# Fitting a minibinder to the sheet of dihydrofolate reductase

An exposed β-sheet poses a mixed chemical problem. Its edge offers backbone hydrogen bonds, while its face can put greasy side chains right beside charged ones. Here a 63-residue minibinder met such a surface on dihydrofolate reductase from Enterobacterales.

Target sequence: MISLIAAVAKNNGIGANNALPWYCSRDLKLFKQKTLGEIVVMGRKTAESLGKPLKDRFNFVLSRNPHLVPKGFSIIRDIEEVKELANLHSVYIIGGSEIYRQFVDVADRAFISHIETDAVEADTFFPMDELKAVFNRKMTINYFDELQNEPAFDHVMYWKQ

Starting binder: MKRIRINLSPEIVNKAKKLVDKVLSDKEEFRKMAEKQLEEAFELGGKFVIDEDILEYYKKKIK

Here is the predicted structure of the unmutated complex.
């Protein structure tokens, strides 16, 4: 099964090497709980931003150029190889923008945290219009009243039926 | 149509799981994940969100 997973601002900003102005501990915990022990697939820029592989996960960089894969990550060369892994395992697409865009039409579901912030300095964006054109079903959990210094968010599972 | 935010308790989680079972009865992996999301929401202080008219419809059916 292929799932997209992302946190997006009101403007659909997802950030880049420049830090976004939000911190959301509950979203980070939800991300960890979904991906722990699973396969994660990302672009090179996302891998460079992480600095090292996510602990206790199988970390793959989707790239045609093996020389650009950071130390400690595995390479995966195309979407068809990701589909083969997804026949046997749960696979999470964790970014960035270009990688999300490549998987919108092939993913089975998406987990999107809609963060209640504007993120005006964002320079990369989630393809939300494309996602909503594909996925017509959703389940929403609201995280609002518990943490005063962190943005509220809706954690949404999207799927198609 | 208004969104209703439902505070979770162990009792309400069990009722919401029964709703999920009806809605996702033919999608086992999605059903399991929806149930996991309800458990995570209870643990992390999240609220289940549902449209008011959908809630009223299922109140009549869950009994």
């Amino acid at each position: 099964m292929i799932s997209l997973i992302a946190a997006v601002a009101k403007n659909n900003g997802i950030g880049a090497n420049n830090a976004l102005p939000w911190y959301c501990s509950r979203d980070l915990k939800l991300f960890k709980q979904k991906t722990l022990g699973e396969i994660v697939v990302m672009g090179r820029k996302t891998a460079e931003s992480l600095g090292k592989p996510l602990k206790d996960r199988f970390n793959f960089v989707l790239s045609r150029n093996p020389h650009l894969v950071p130390k400690g990550f595995s390479i995966i060369r195309d979407i068809e190889e990701v589909k083969e892994l997804a026949n046997l395992h749960s696979v999470y697409i964790i970014g960035g923008s270009e990688i999300y865009r490549q998987f919108v039409d092939v993913a089975d579901r998406a987990f999107i945290s809609h963060i209640e912030t504007d993120a005006v300095e964002a320079d990369t964006f989630f393809p939300m219009d494309e996602l909503k054109a594909v996925f017509n079903r959703k389940m929403t959990i609201n995280y609002f009243d518990e943490l005063q210094n962190e943005p509220a968010f809706d954690h949404v599972m999207y799927w198609k039926q | 149509m208004k969104r209703i935010r439902i505070n979770l308790s162990p009792e309400i989680v069990n009722k919401a799981k029964k709703l999920v079972d009806k809605v996702l009865s033919d999608k086992e992996e999605f059903r399991k994940m929806a149930e996991k999301q309800l458990e995570e929401a209870f643990e992390l202080g999240g609220k289940f969100v549902i449209d008011e008219d959908i809630l009223e419809y299922y109140k009549k059916k869950i009994k």

The starting binder laid its second helix across the sheet and paired its second strand with the target's Thr140 and Asn142. Each variant was built on the best design so far, called the baseline. All structures and effects on binding came from computation, not experiment.

## Variant 1

Changing Gln37 to Met, in the binder's second helix, was predicted to be beneficial. Glutamine had touched the target's Lys34 and Phe111 and hydrogen-bonded to its His155. Methionine lay against target Phe111 and Met157, a nonpolar patch that probably suited a flexible, greasy side chain. This became the baseline.

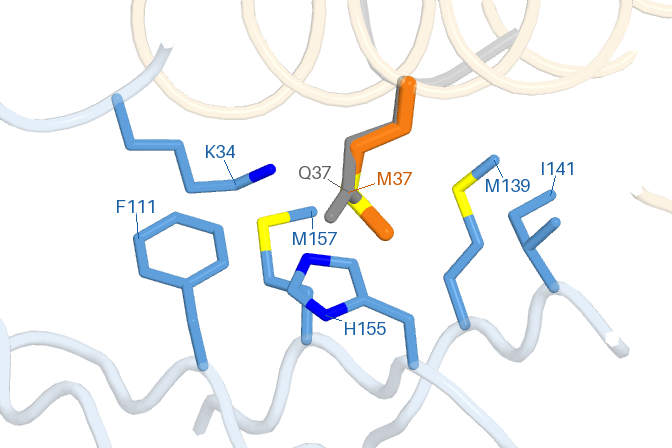
Gln37 to Met near target Phe111, His155 and Met157, with the old side chain gray, the new one orange and target residues blue. Each close-up shows one of several predicted models, with close polar atoms joined by dashes; the description keeps to bonds found in a majority of the models.

## Variant 2

Lys2 to Glu, near the N-terminus, and Met33 to Glu, in the second helix, together outperformed the baseline in silico. Position 2 had no lasting contact either way. Glu33 gave up target Arg109, stayed against Phe111 and Met157, and formed a salt bridge with target Lys34. That charge pairing is a plausible cause, though neither change was tested alone. Both were kept.

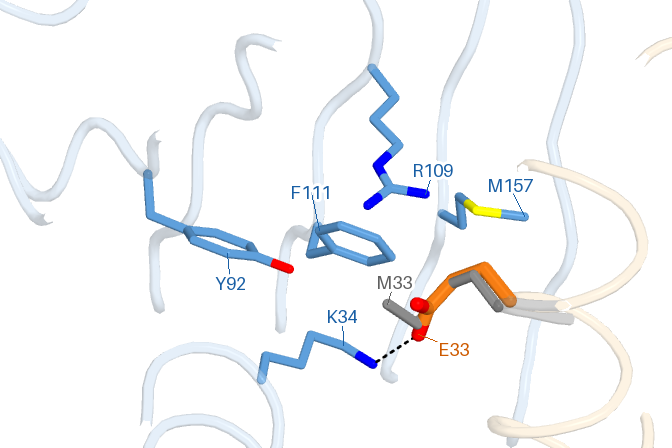
Met33 to Glu near target Lys34, Arg109, Phe111 and Met157.

## Variant 3

Arg5 to Lys, in the first strand, with Asp51 to Leu, in the loop after the second, was predicted to be strongly deleterious. Lys5 traded a hydrogen bond to target Asn142 for contact with Tyr143. Leucine could not reproduce aspartate's hydrogen bonds to target Thr140, and binder Val49 lost its backbone pairing there too, suggesting a loosened strand. The baseline stood.

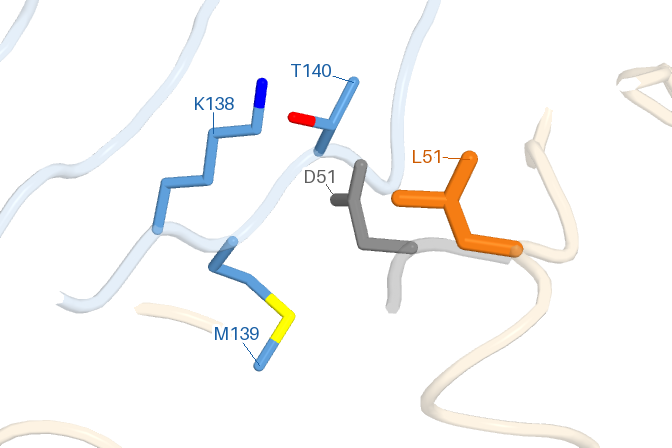
Asp51 to Leu near target Lys138, Met139 and Thr140.

## Variant 4

For Phe30 to Tyr and Met37 to Tyr, both in the second helix, the predicted effect was sharply negative. Phe30 had covered the target's Met1, Arg109 and Trp159, and Met37 its Met139, Ile141 and Met157. The variant could not be placed reliably, so no new contacts explain the result. It was dropped.

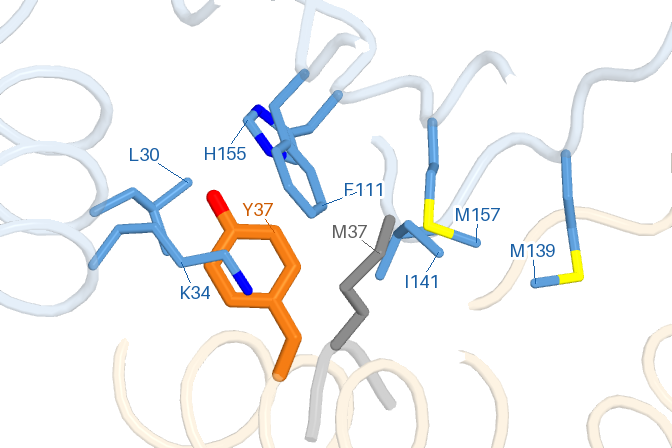
Met37 to Tyr near target Phe111, Met139, Ile141 and Met157.

## Variant 5

With Leu24 to Met in the first helix and Leu38 to Asn in the second, the binder badly underperformed in silico. Both leucines had rested on target Met139. Met24 retained only target Trp159, and polar Asn38 merely grazed the sheet. Uncovering Met139 may have been costly, and neither change was kept.

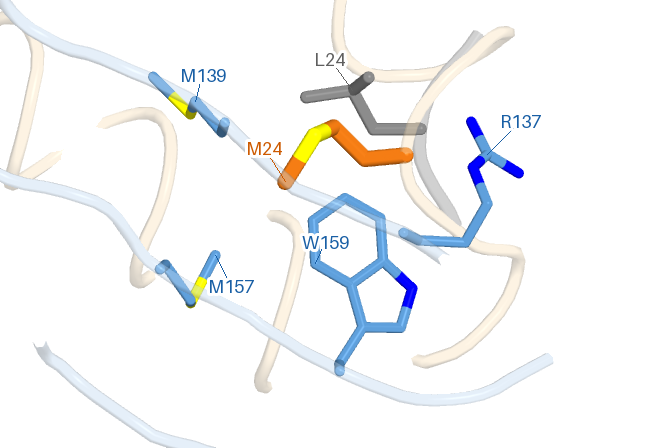
Leu24 to Met near target Arg137, Met139 and Trp159.

## Variant 6

Met37 to Phe and Leu44 to Val, along the second helix, were predicted to be very damaging as a pair. The ring reached more of the target, adding Phe111, His155 and Val156. However, position 44 lost its backbone hydrogen bond to target Arg26, and binder Glu33 lost its salt bridge. The rigid ring or the β-branched valine may have unsettled the helix. Both were discarded.

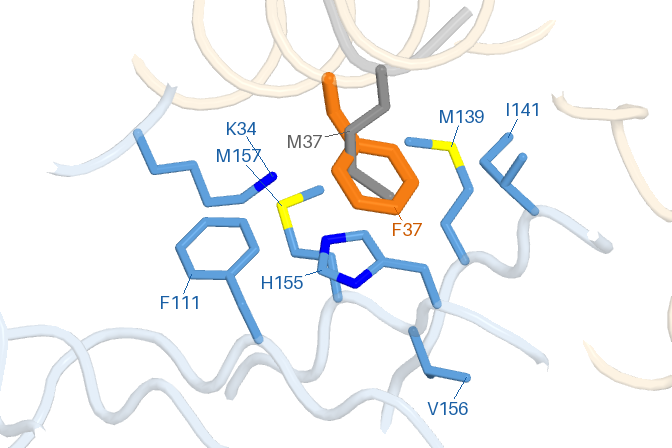
Met37 to Phe near target Phe111, His155, Val156 and Met157.

## Variant 7

Glu29 to Phe, in the second helix, and Gly45 to Glu, in the following loop, had a strongly negative predicted effect. Phe29 kept target Met1 and added Arg109, while Glu45 only brushed target Arg26. The contacts explain little, although the loop may have needed glycine's flexibility. The baseline remained.

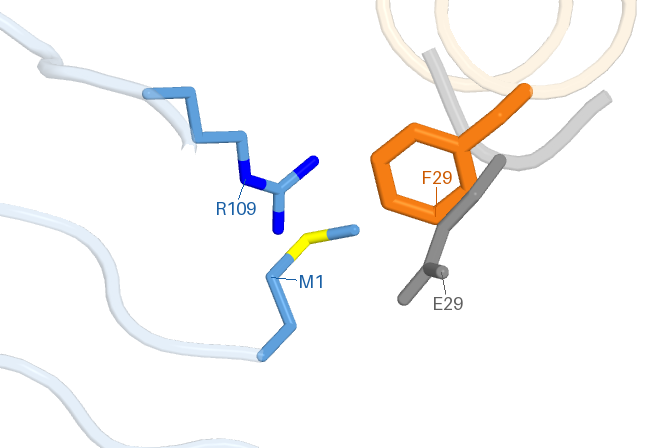
Glu29 to Phe near target Met1 and Arg109.

## Variant 8

Lys22 to Ile, in the first helix, plus Lys47 to Ile, in the second strand, underperformed in silico. Position 22 stayed off the interface, and Ile47 preserved both backbone pairing with target Asn142 and contact with Phe144. Binder Arg5 let go of Asn142, so the cost may have been indirect. The pair was set aside.

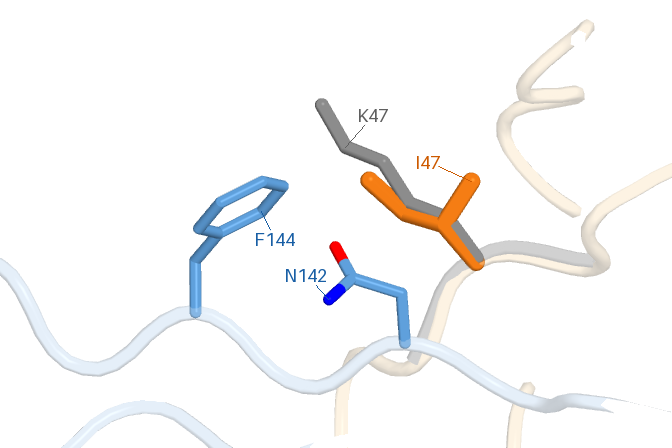
Lys47 to Ile near target Asn142 and Phe144.

## Variant 9

Combining Leu24 to Phe, in the first helix, with Val49 to Asn, in the second strand, was predicted to be highly deleterious. Phe24 left the target's Arg137 and Met139 for Met157, keeping Trp159. Asn49 held its backbone pairing but lost valine's packing against target Thr140 and Asn142. Either change could have contributed, and neither advanced.

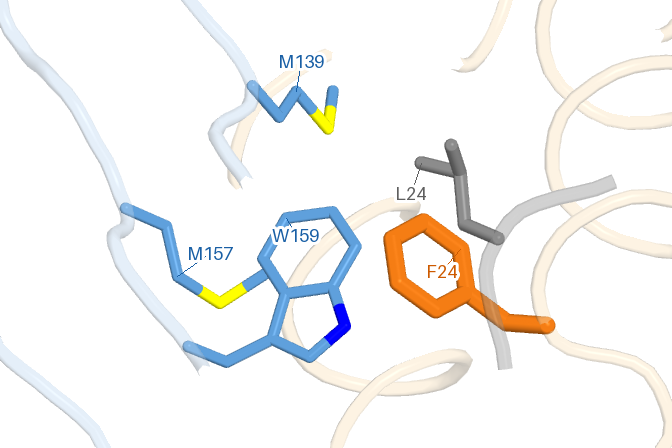
Leu24 to Phe near target Met139, Met157 and Trp159, with the old binder overlaid on the new pose.

## Variant 10

Asp51 to Gln and Glu52 to Gln, where a loop enters the third helix, had a negative predicted effect. Asp51 had hydrogen-bonded to target Thr140, and both acids lay near target Lys138. Neither glutamine held a contact, suggesting that this spot favors negative charge. The acids stayed.

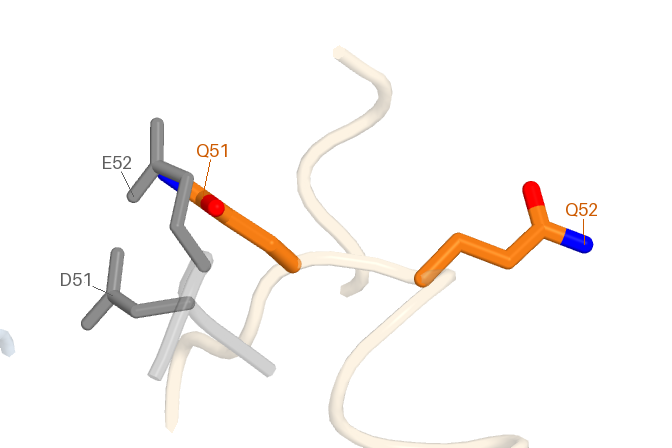
Asp51 to Gln and Glu52 to Gln, with the old binder overlaid on the new pose.

## Variant 11

Lys63 to Ser, at the binder's C-terminus, was predicted to be neutral. Neither residue engaged the target steadily, which probably explains the indifference. The baseline was unchanged.

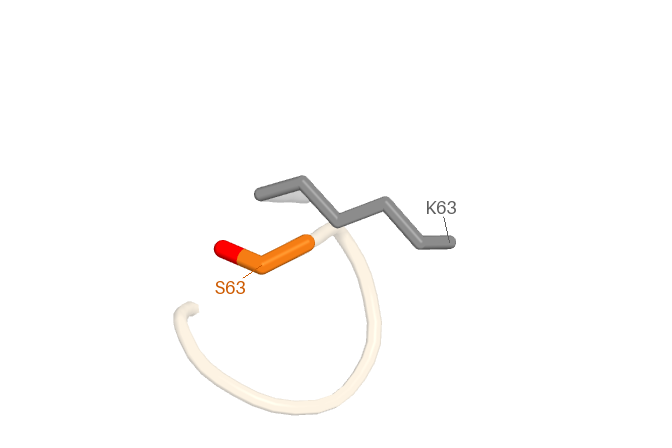
Lys63 to Ser, with no target residue close enough to draw.

## Variant 12

Asn14 to Glu, in the first helix, performed about like the baseline in silico. This position stayed clear of the target. A salt bridge appeared between binder Asp51 and target Lys138 without evident benefit, and the change was not adopted.

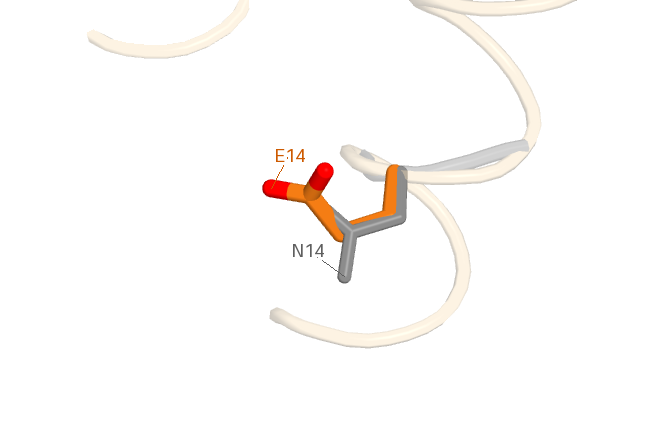
Asn14 to Glu, with no target residue nearby.

## Variant 13

Lys47 to Met, in the second strand, was predicted to be tolerated. Contact with target Phe144 disappeared while pairing with Asn142 survived, so the backbone seemed to matter more here than the charge. The baseline retained lysine.

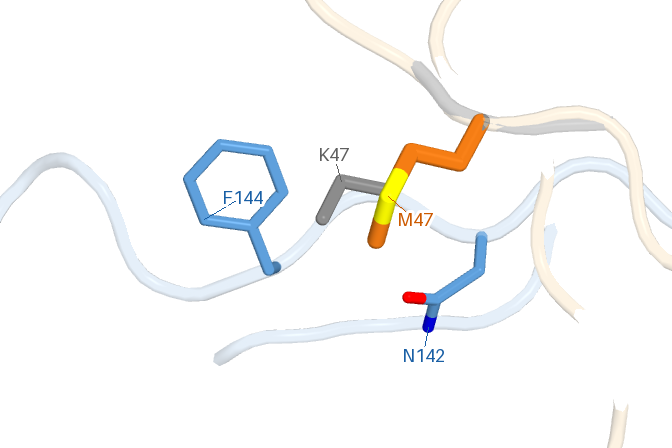
Lys47 to Met near target Asn142 and Phe144.

## Variant 14

Phe30 to Asp, in the second helix, together with the terminal Lys63 to Ser, had a neutral predicted effect. Asp30 lost target Met1, kept Trp159 and formed a salt bridge with Arg109. Since Ser63 alone had been neutral, charge pairing plausibly made up for the missing ring. Neither was carried forward.

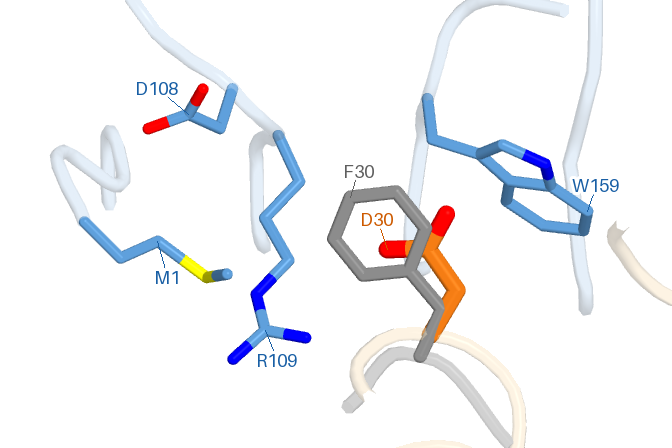
Phe30 to Asp near target Met1, Arg109 and Trp159.

## Variant 15

On its own, Val49 to Asn was predicted to be severely damaging. Asparagine kept the strand's contacts with target Thr140 and Asn142 and even added a hydrogen bond to the latter, though binder Leu24 lost target Arg137 and Met139. Valine favors β-strands far more than asparagine does, which may have outweighed the new bond. The change was rejected, and could by itself account for variant 9.

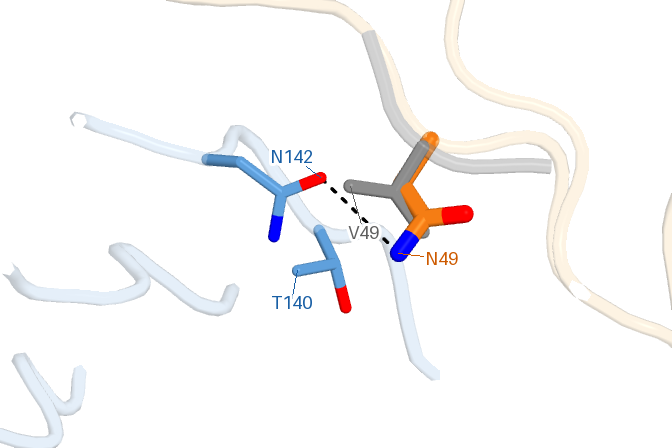
Val49 to Asn near target Thr140 and Asn142.

## Variant 16

Arg5 to Glu, in the first strand, with Ile54 to Phe, in the third helix, was predicted to be advantageous. Glu5 touched target Asn142 without arginine's hydrogen bond, and Phe54 grazed target Lys138 where isoleucine had held no contact. Elsewhere, binder Val23 and Lys27 reached target Trp159, and binder Asp51 formed a salt bridge with Lys138, while some contact with target Met139 and Arg137 was lost. The gain may reflect this resettling or a better charge match to a basic surface. Both changes entered the baseline, their contributions unresolved.

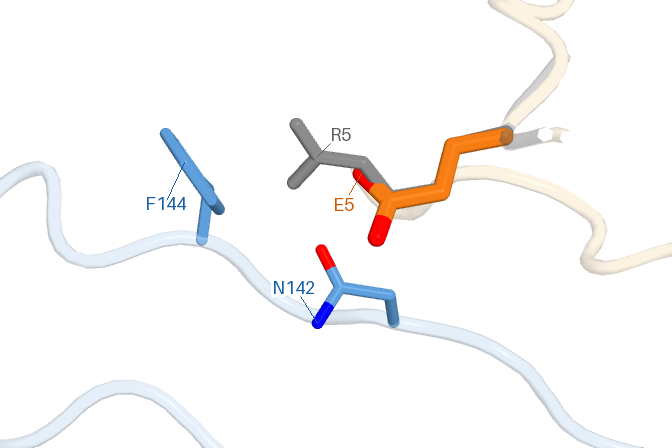
Arg5 to Glu near target Asn142 and Phe144.

## Variant 17

Leu19 to Ile, in the first helix, and Lys47 to Ile, in the second strand, jointly underperformed in silico. Position 19 remained off the interface and Ile47 kept its backbone pairing, but binder Glu5 and Val49 slipped off target Asn142. The echo of variant 8 casts suspicion on Ile47, although it was never isolated. Neither change was kept.

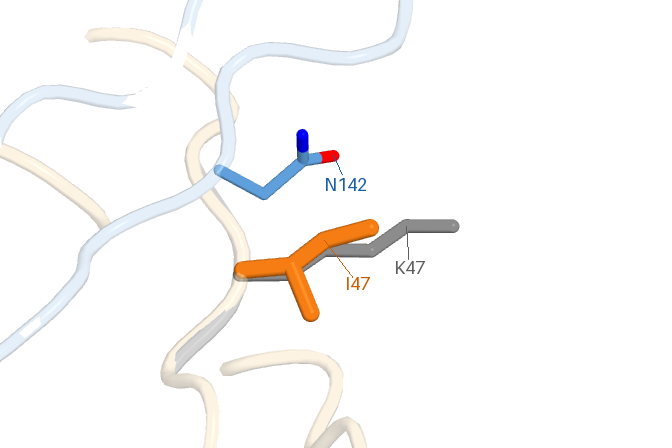
Lys47 to Ile near target Asn142.

## What this target wants

Variant 16 was the best overall, and it far outperformed the starting binder in silico. It carried Lys2 to Glu, Arg5 to Glu, Met33 to Glu, Gln37 to Met and Ile54 to Phe.

Final binder: MERIEINLSPEIVNKAKKLVDKVLSDKEEFRKEAEKMLEEAFELGGKFVIDEDFLEYYKKKIK

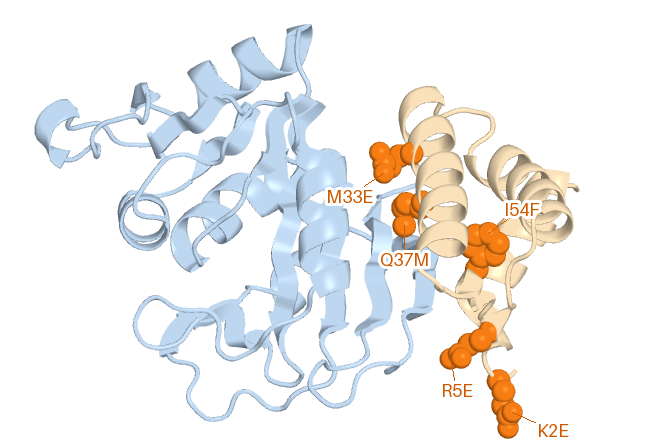
The final complex, with the target pale blue, the binder pale orange and the changed side chains as orange spheres.

The predictions favor a nonpolar center. Flexible Met37 covered the target's Met157, while binder Leu38, Ala41 and Phe48 covered its Met139 and Ile141, and binder Leu24 and Phe30 its Trp159. Along the sheet's edge, they favor backbone pairing from binder positions 47 and 49, with strand-forming valine at 49.

Around that center, the predictions favor acids facing target lysines: binder Glu33 and Glu40 at Lys34, and Asp51 at Lys138. Position 30 also accepted an acid, opposite target Arg109.

They disfavor asparagine at 49 most clearly. Paired changes also argue against aromatic rings at 37, replacing Leu24 and Leu38, removing Asp51 or Gly45, and isoleucine at 47. Extra contacts alone did not ensure better predicted binding.